# Editing a minibinder against a Botrytis CFEM domain-containing protein

The binder covers a surface of strands and loops on the extracellular membrane CFEM domain-containing protein of Botrytis, where aromatic side chains lie among charged ones. The target sequence may represent one domain of the protein, and the binder is a 92-residue minibinder. All structures, and the direction of every change in binding, come from computation and have not been checked by experiment.

Target sequence: MKFIYFGFLLAATTAYACGDNAYRCKNPDKSVDEMWQVTHKICNNLQEDDCYCSHWAEYYCDPYGGNIGKFKQQCEDEGENWYWSEC

Starting binder: MSAKEKKKLKREIIREVKKKAMQALDEYDRTGDPEILRREARSFIEIMRIVFGLSEEDVEELYRVRFAEDEDSEAEKFRKFMNLLEDIAMRQ

Structure prediction before any mutation:
């Protein structure tokens, strides 16, 4: 009798290494997962890519052009105590 | 100085501290010497205490995170320390 484990394959999202202009949303009252969910949501809505920041061992958003300002503002728009942080 | 100018100055200070922290992490990666990260953290606490007026409770928490006796590597502890430091500074 064979048992087949169909772990649904996580969509392999490969994040490249961040450069100097990568940002994430932070809130000291939130977990790492909650902060990532906010960062990822905003990044996807701007149609920008995730990247991995080796300096801080966290995933960031890599926005360009006018989306840099939009990302920063949308972090702060999430509510009180939300701010953006650079890689 | 306006509130916006104070916030910008605060971010510039934090950016410079983070640059020094990244240099310390790079040096630790090259040498394996954990004292590099420990000395830098003590320095950062002193600077931030003066610049941002950290409470004794915040200082105690920063030391606790930096020097935790757990399974995290020295680099992991230093990153957690730096994340906490940034959070505290941005709340000021």
């Amino acid at each position: 009798m064979k048992f087949i484990y169909f772990g649904f394959l996580l969509a392999a999202t490969t994040a490249y290494a961040c450069g100097d202009n990568a940002y994430r949303c932070k809130n000291p009252d939130k977990s790492v997962d909650e902060m990532w969910q906010v960062t990822h949501k905003i990044c996807n809505n701007l149609q920008e890519d995730d990247c991995y920041c080796s300096h801080w061992a966290e995933y960031y958003c890599d926005p360009y052009g006018g989306n840099i300002g939009k990302f920063k503002q949308q972090c702060e728009d999430e509510g009180e105590n939300w701010y953006w942080s650079e890689c | 100085m306006s509130a916006k100018e104070k916030k910008k100055l605060k971010r510039e200070i934090i950016r410079e501290v983070k640059k020094k922290a990244m240099q310390a992490l790079d040096e630790y990666d090259r040498t394996g010497d954990p004292e590099i990260l420990r000395r830098e953290a003590r320095s950062f606490i002193e600077i931030m205490r003066i610049v941002f007026g950290l409470s004794e409770e915040d200082v105690e928490e920063l030391y606790r995170v930096r020097f935790a006796e757990d399974e995290d590597s020295e680099a992991e502890k230093f990153r957690k320390f730096m994340n906490l430091l940034e959070d505290i500074a941005m709340r000021q």

The binder meets the target through helices 1 and 4. From helix 1, Lys7, Arg11 and Arg15 reach target Glu76, Trp84 and Glu86, respectively, while Lys18 and Met22 lie against target Trp56. Helix 4 runs from that tryptophan toward target Lys26, Pro28 and Tyr83. Each design is made from the template, the best sequence so far, which is initially the starting binder.

## L25P and R79E

Combining L25P in helix 1 with R79E in helix 4 is strongly disfavored by the calculation. In the template, binder Leu25 grazes target His55 and Trp56, while binder Arg79 hydrogen-bonds to the backbone of target Ser54 and His55 and rests against Trp56. The variant cannot be placed reliably, so its contacts are unknown. Proline may distort the helix, and glutamate cannot donate hydrogen bonds as arginine does. Either edit could be responsible.

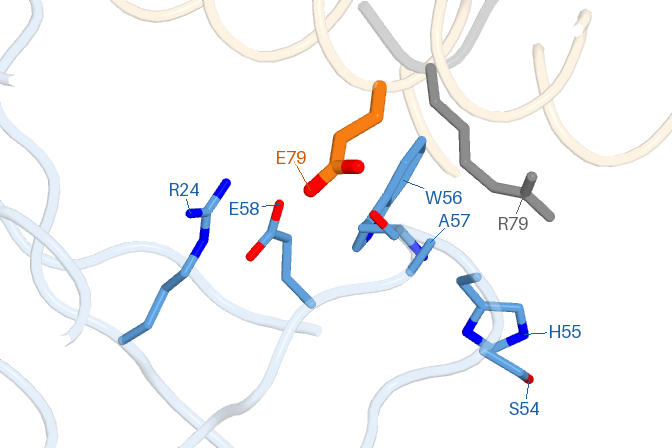
R79E is shown near target Ser54, His55 and Trp56, with the variant laid onto the template's pose, the old side chain gray, the new one orange and target residues blue. Each close-up shows one of several predicted models, with close polar atoms joined by dashes; only those that persist from model to model count as bonds in the text.

## R15K

With R15K in helix 1, predicted affinity is essentially unchanged. Binder Arg15 forms a salt bridge with target Glu86, whereas the shorter lysine hardly reaches it. Binder Arg91 also loses its packing against target Pro28. The salt bridge appears to contribute little here, and the edit is not kept.

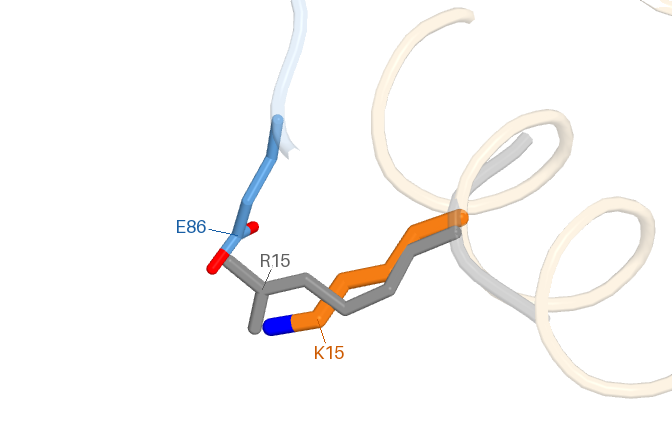
R15K is shown beside target Glu86.

## K18M

K18M, in helix 1, is predicted to boost binding greatly. Binder Lys18 lies against target Trp56 and hydrogen-bonds to target Ser85 and the Glu86 backbone, while methionine keeps only the tryptophan contact. A flexible, nonpolar side chain plausibly covers the ring without the cost of partly burying a charge.

Contacts also shift along the helix. Binder Arg11 moves from target Trp84 to Tyr83 and the Trp82 backbone, binder Arg15 takes up the Trp84 backbone, and binder Lys7 loses its salt bridge to target Glu76. This design becomes the template.

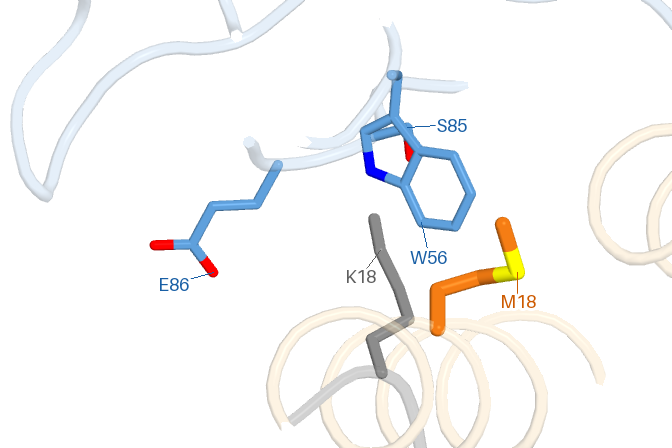
K18M is shown with target Trp56, Ser85 and Glu86.

## M82Y and N83S

When helix 4 carries M82Y and N83S, the modelled interaction gets much weaker. The tyrosine packs against target Trp56, as binder Met82 does. Binder Asn83 hydrogen-bonds to target Lys26, but the shorter serine only brushes it. On helix 1, Arg11 leaves target Trp82 and Tyr83, and Lys19 loses its salt bridge to target Glu86. The bulkier ring, the missing hydrogen bond or both may unsettle the fit, and neither edit is retained.

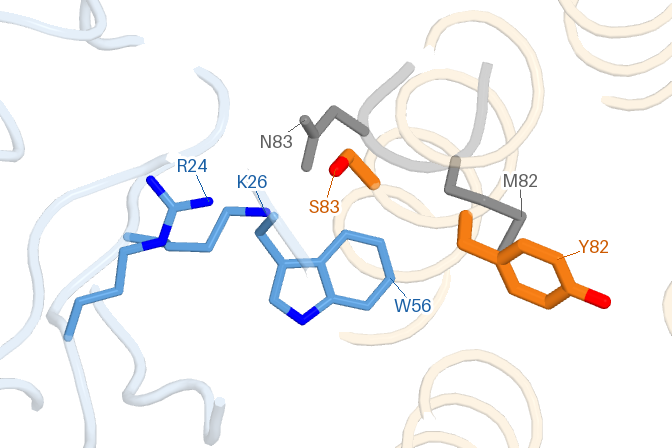
M82Y and N83S are shown with target Arg24, Lys26 and Trp56.

## L25H

The helix 1 edit L25H makes the design far less likely to bind, by the model. In the template, binder Leu25 sits against target His55 and Trp56. No dependable arrangement emerges for the variant, but a polar, rigid imidazole may be a poor substitute for an aliphatic side chain beside these rings. Leucine stays.

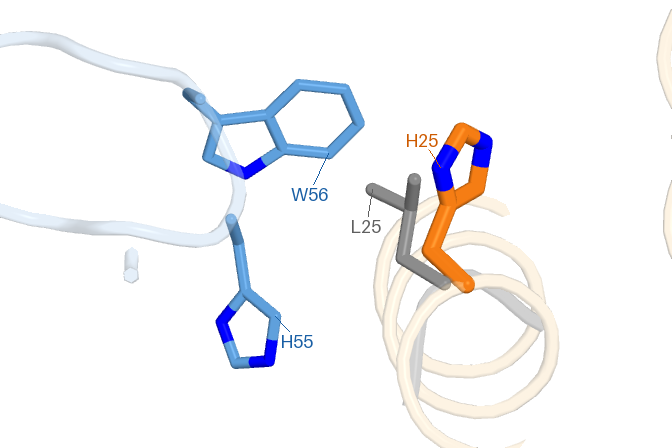
L25H is shown near target His55 and Trp56, with the variant laid onto the template's pose.

## K19Y and N83E

With K19Y in helix 1 and N83E in helix 4, predicted affinity decreases sharply. The tyrosine gives up the salt bridge from binder Lys19 to target Glu86 and finds no lasting partner. At binder position 83, a hydrogen bond to target Lys26 is exchanged for a salt bridge with target Arg24. Binder Met22 also comes away from target Trp56 and Cys87. The new charge pair apparently cannot offset these losses, and the template stands.

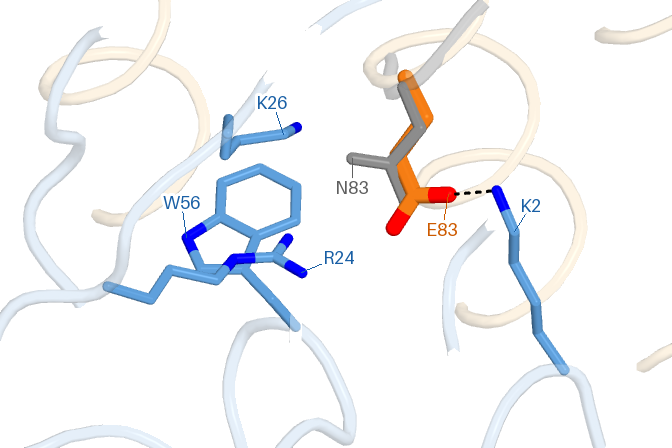
N83E is shown with target Arg24, Lys26 and Trp56.

## N83Q and D87E

The calculation strongly disfavors the helix 4 pair N83Q and D87E. Each edit preserves a functional group while adding a methylene. Binder Gln83 lacks the asparagine's hydrogen bond to target Lys26 and only skims target Arg24 and Trp56. Binder Glu87 retains little of the aspartate's contact with target Pro28. Side-chain length may matter on this face, although this design cannot separate the edits. Both are dropped.

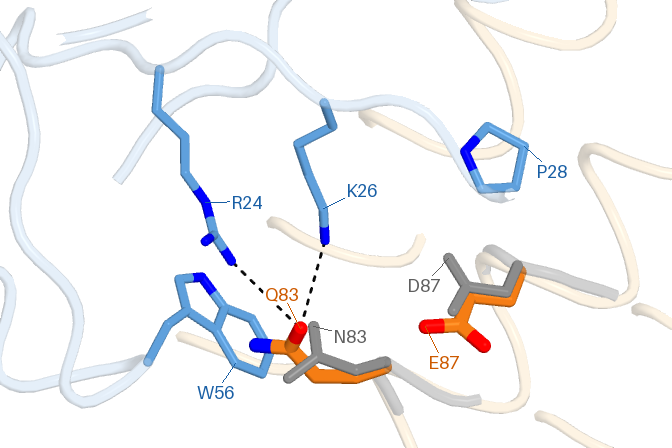
N83Q and D87E are shown with target Arg24, Lys26, Pro28 and Trp56.

## M22K and M82I

M22K in helix 1, together with M82I in helix 4, is predicted to diminish binding greatly. Binder Met22 touches target His55, Trp56 and Cys87. Lysine loses the tryptophan contact while adding a hydrogen bond to the Cys87 backbone. Binder Ile82 still meets target Trp56, but the salt bridge from binder Lys19 disappears. A charge beside the aromatic patch or a branched side chain in helix 4 could be costly, and the template keeps both methionines.

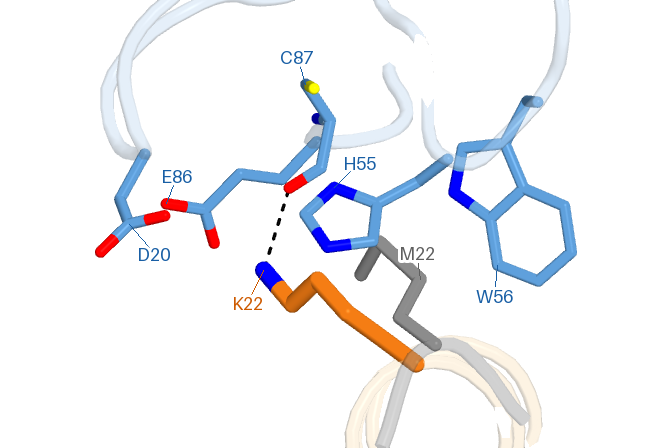
M22K is shown with target His55, Trp56 and Cys87.

## D87E

With D87E alone, the modelled interaction becomes much weaker. Both aspartate and glutamate at this helix 4 position lie against target Pro28, and the visible loss is the distant salt bridge between binder Lys19 and target Glu86. These contacts do not readily explain so large an effect. The edit is not kept, and it could by itself account for the earlier result with N83Q.

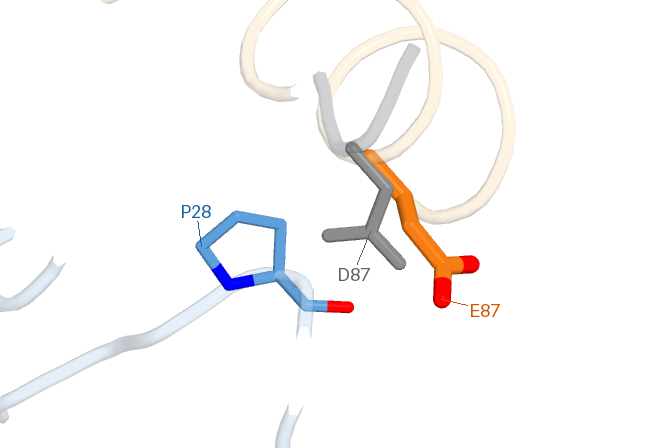
D87E is shown beside target Pro28.

## R15A and M82F

A design bearing R15A in helix 1 and M82F in helix 4 is much less likely to bind, by the model. Binder Arg15 lies along target Trp84 and hydrogen-bonds to its backbone, and alanine does neither. Phenylalanine preserves the contact of binder Met82 with target Trp56. Helix 4 gains polar contacts with target Arg24, Lys26 and Ser85, while binder Arg11 leaves target Trp82 and Tyr83. A looser hold by helix 1 may outweigh the gains, and both edits are discarded.

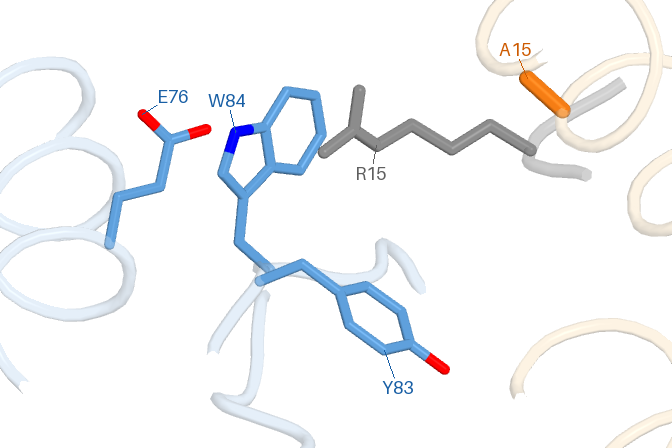
R15A is shown with target Glu76, Tyr83 and Trp84.

## M22A and A68G

Pairing M22A in helix 1 with the loop edit A68G leaves predicted affinity about the same. Binder Ala22 keeps the methionine's contact with target His55 but not those with Trp56 and Cys87. Binder Asp26 and Arg79 now pack against that histidine, which may compensate. Binder position 68 has no persistent target contact before or after. The template is unchanged.

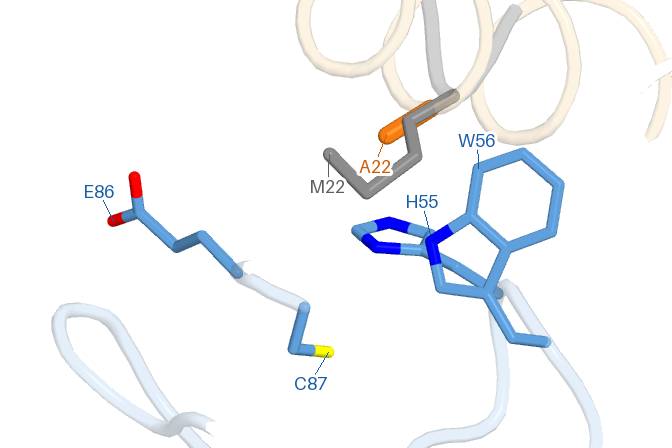
M22A is shown with target His55, Trp56, Glu86 and Cys87.

## R79H

R79H, in helix 4, is heavily disfavored by the calculation. Binder Arg79 hydrogen-bonds to the backbone of target Ser54 and His55 and lies across Trp56 and Ala57. Histidine keeps the His55 bond and touches His55 and Trp56, but no longer engages Ser54 or Ala57. Arginine's reach and hydrogen-bond donors probably suit this stretch of target backbone better, and it stays.

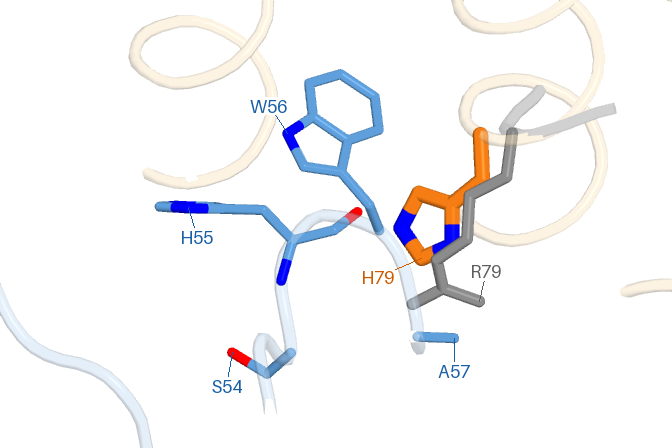
R79H is shown with target Ser54, His55, Trp56 and Ala57.

## K7H and M22Q

Introducing K7H and M22Q into helix 1 decreases predicted affinity by a wide margin. Binder Lys7 forms a salt bridge with target Glu80 and hydrogen-bonds to its backbone, whereas histidine makes no stable contact. Binder Gln22 preserves the methionine's packing and adds hydrogen bonds to the backbone of target Glu86 and Cys87. The lost charge pair, or the cost of removing water from the amide, may outweigh those bonds. Neither edit is carried forward.

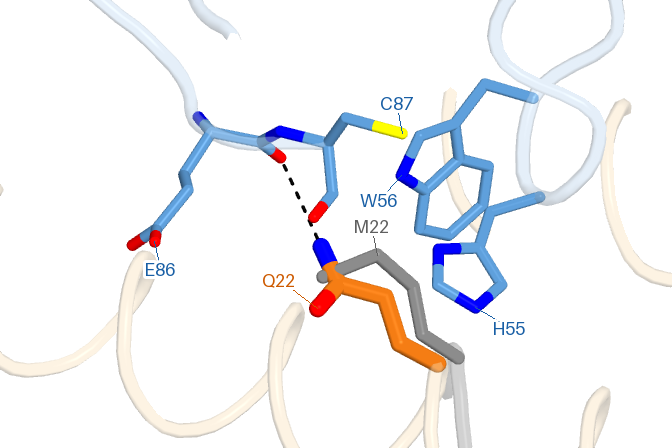
M22Q is shown with target His55, Trp56, Glu86 and Cys87.

## M18K and R79Q

The reversion M18K, combined with R79Q, makes the modelled interaction far weaker. Binder Lys18 regains its hydrogen bonds to target Ser85 and Glu86, and binder Arg11 and Arg15 shift back toward their starting partners. Binder Gln79 maintains the backbone bonds to target Ser54 and His55 but loses the arginine's packing against Trp56 and Ala57. Undoing K18M could explain the decline, so the glutamine's share is uncertain. The template is retained.

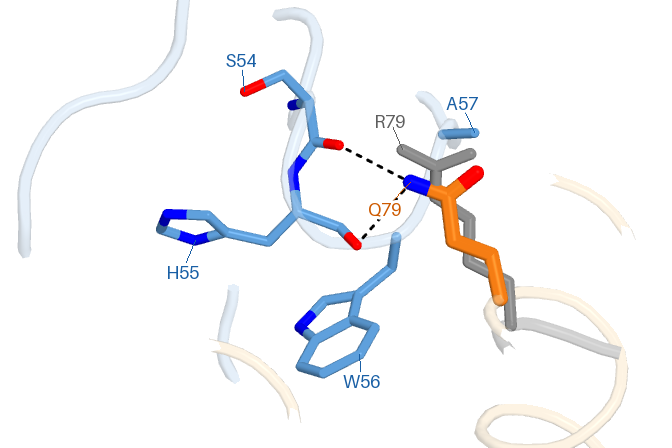
R79Q is shown with target Ser54, His55, Trp56 and Ala57.

## R11K and M22Y

The helix 1 edits R11K and M22Y are predicted to diminish binding severely. In the template, binder Arg11 pairs with target Glu76, hydrogen-bonds to the backbone of target Glu80 and Trp82, and rests on Tyr83. The variant has no trustworthy bound structure. Lysine may fail to reproduce that network, or tyrosine may crowd the space that binder Met22 occupies beside target His55 and Trp56. Both edits are set aside.

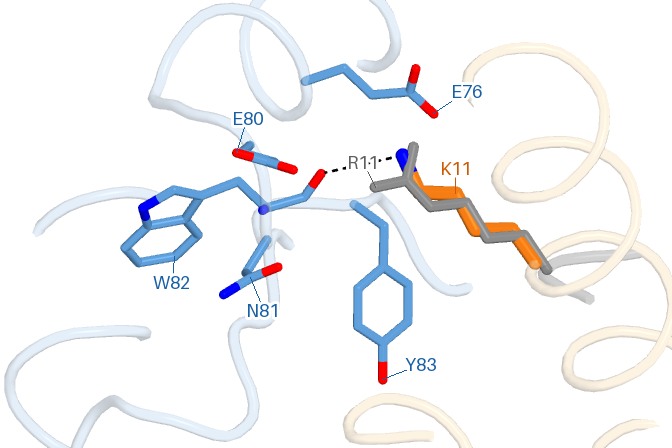
R11K is shown with target Glu76, Glu80, Trp82 and Tyr83.

## R11Q and M22A

The helix 1 edits R11Q and M22A are favored by the calculation. Binder Gln11 keeps the contact with target Tyr83 while giving up the arginine's salt bridge and backbone bonds. Binder Ala22 again touches only target His55, where binder Asp26 joins it, and binder Lys19 loses its salt bridge.

The contacts alone do not explain the gain, though a neutral side chain may be easier to bury beside target Tyr83. The unchanged outcome of M22A with A68G hints at a role for R11Q, but neither edit is tested alone. Both are kept.

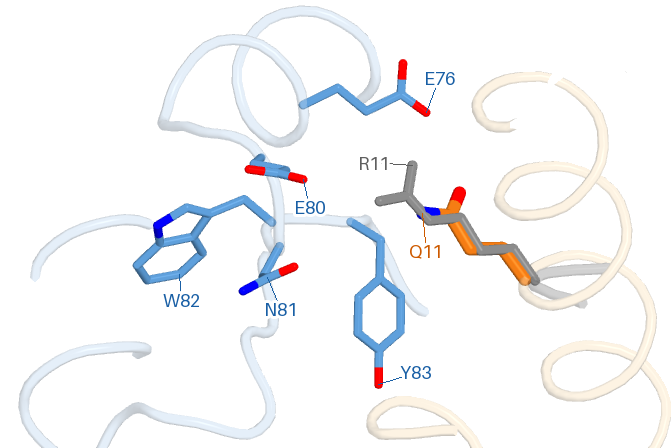
R11Q is shown with target Glu76, Glu80, Trp82 and Tyr83.

## R11Q, K18M and M22A together

The best design overall carries R11Q, K18M and M22A. Its predicted affinity is far higher than that of the starting binder, and its interface is modelled with confidence.

Final binder: MSAKEKKKLKQEIIREVMKKAAQALDEYDRTGDPEILRREARSFIEIMRIVFGLSEEDVEELYRVRFAEDEDSEAEKFRKFMNLLEDIAMRQ

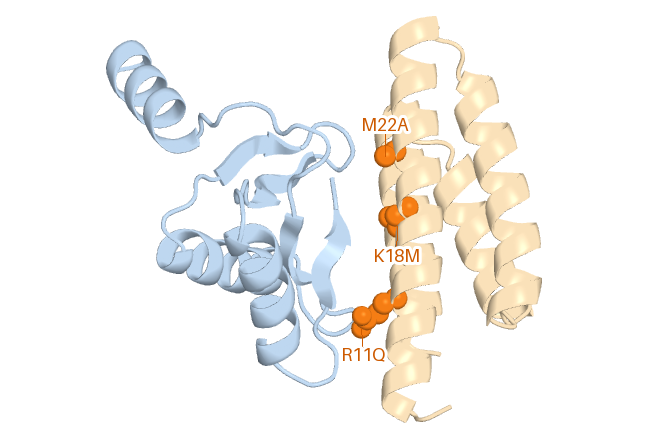
The final complex is shown with the target pale blue, the binder pale orange and the side chains changed by R11Q, K18M and M22A as orange spheres.

## What this target wants from a binder

The predictions favor largely nonpolar cover for target His55 and Trp56, supplied by binder Met18, Ala21, Ala22, Leu25 and Met82, with Asp26 hydrogen-bonding to the histidine. Single edits support methionine over lysine at binder position 18, leucine over histidine at 25, and arginine over histidine at 79, where a long side chain combines packing with backbone hydrogen bonds.

Around target Tyr83 and Trp84, the favored design uses binder Gln11 and Arg15. From helix 4, Glu86 pairs with target Lys26, Met90 spans target Pro28 and Tyr83, and Arg91 pairs with target Asp29. The short aspartate is preferred to glutamate at binder position 87.

With less certainty, because these edits come in pairs, the predictions argue against proline at binder position 25, lysine, glutamine or tyrosine at 22, aromatic or branched replacements at 82, and replacing Asn83. Added hydrogen bonds and salt bridges do not reliably increase predicted affinity on this surface, and each favored step replaces a positive charge beside a target aromatic ring with a neutral side chain.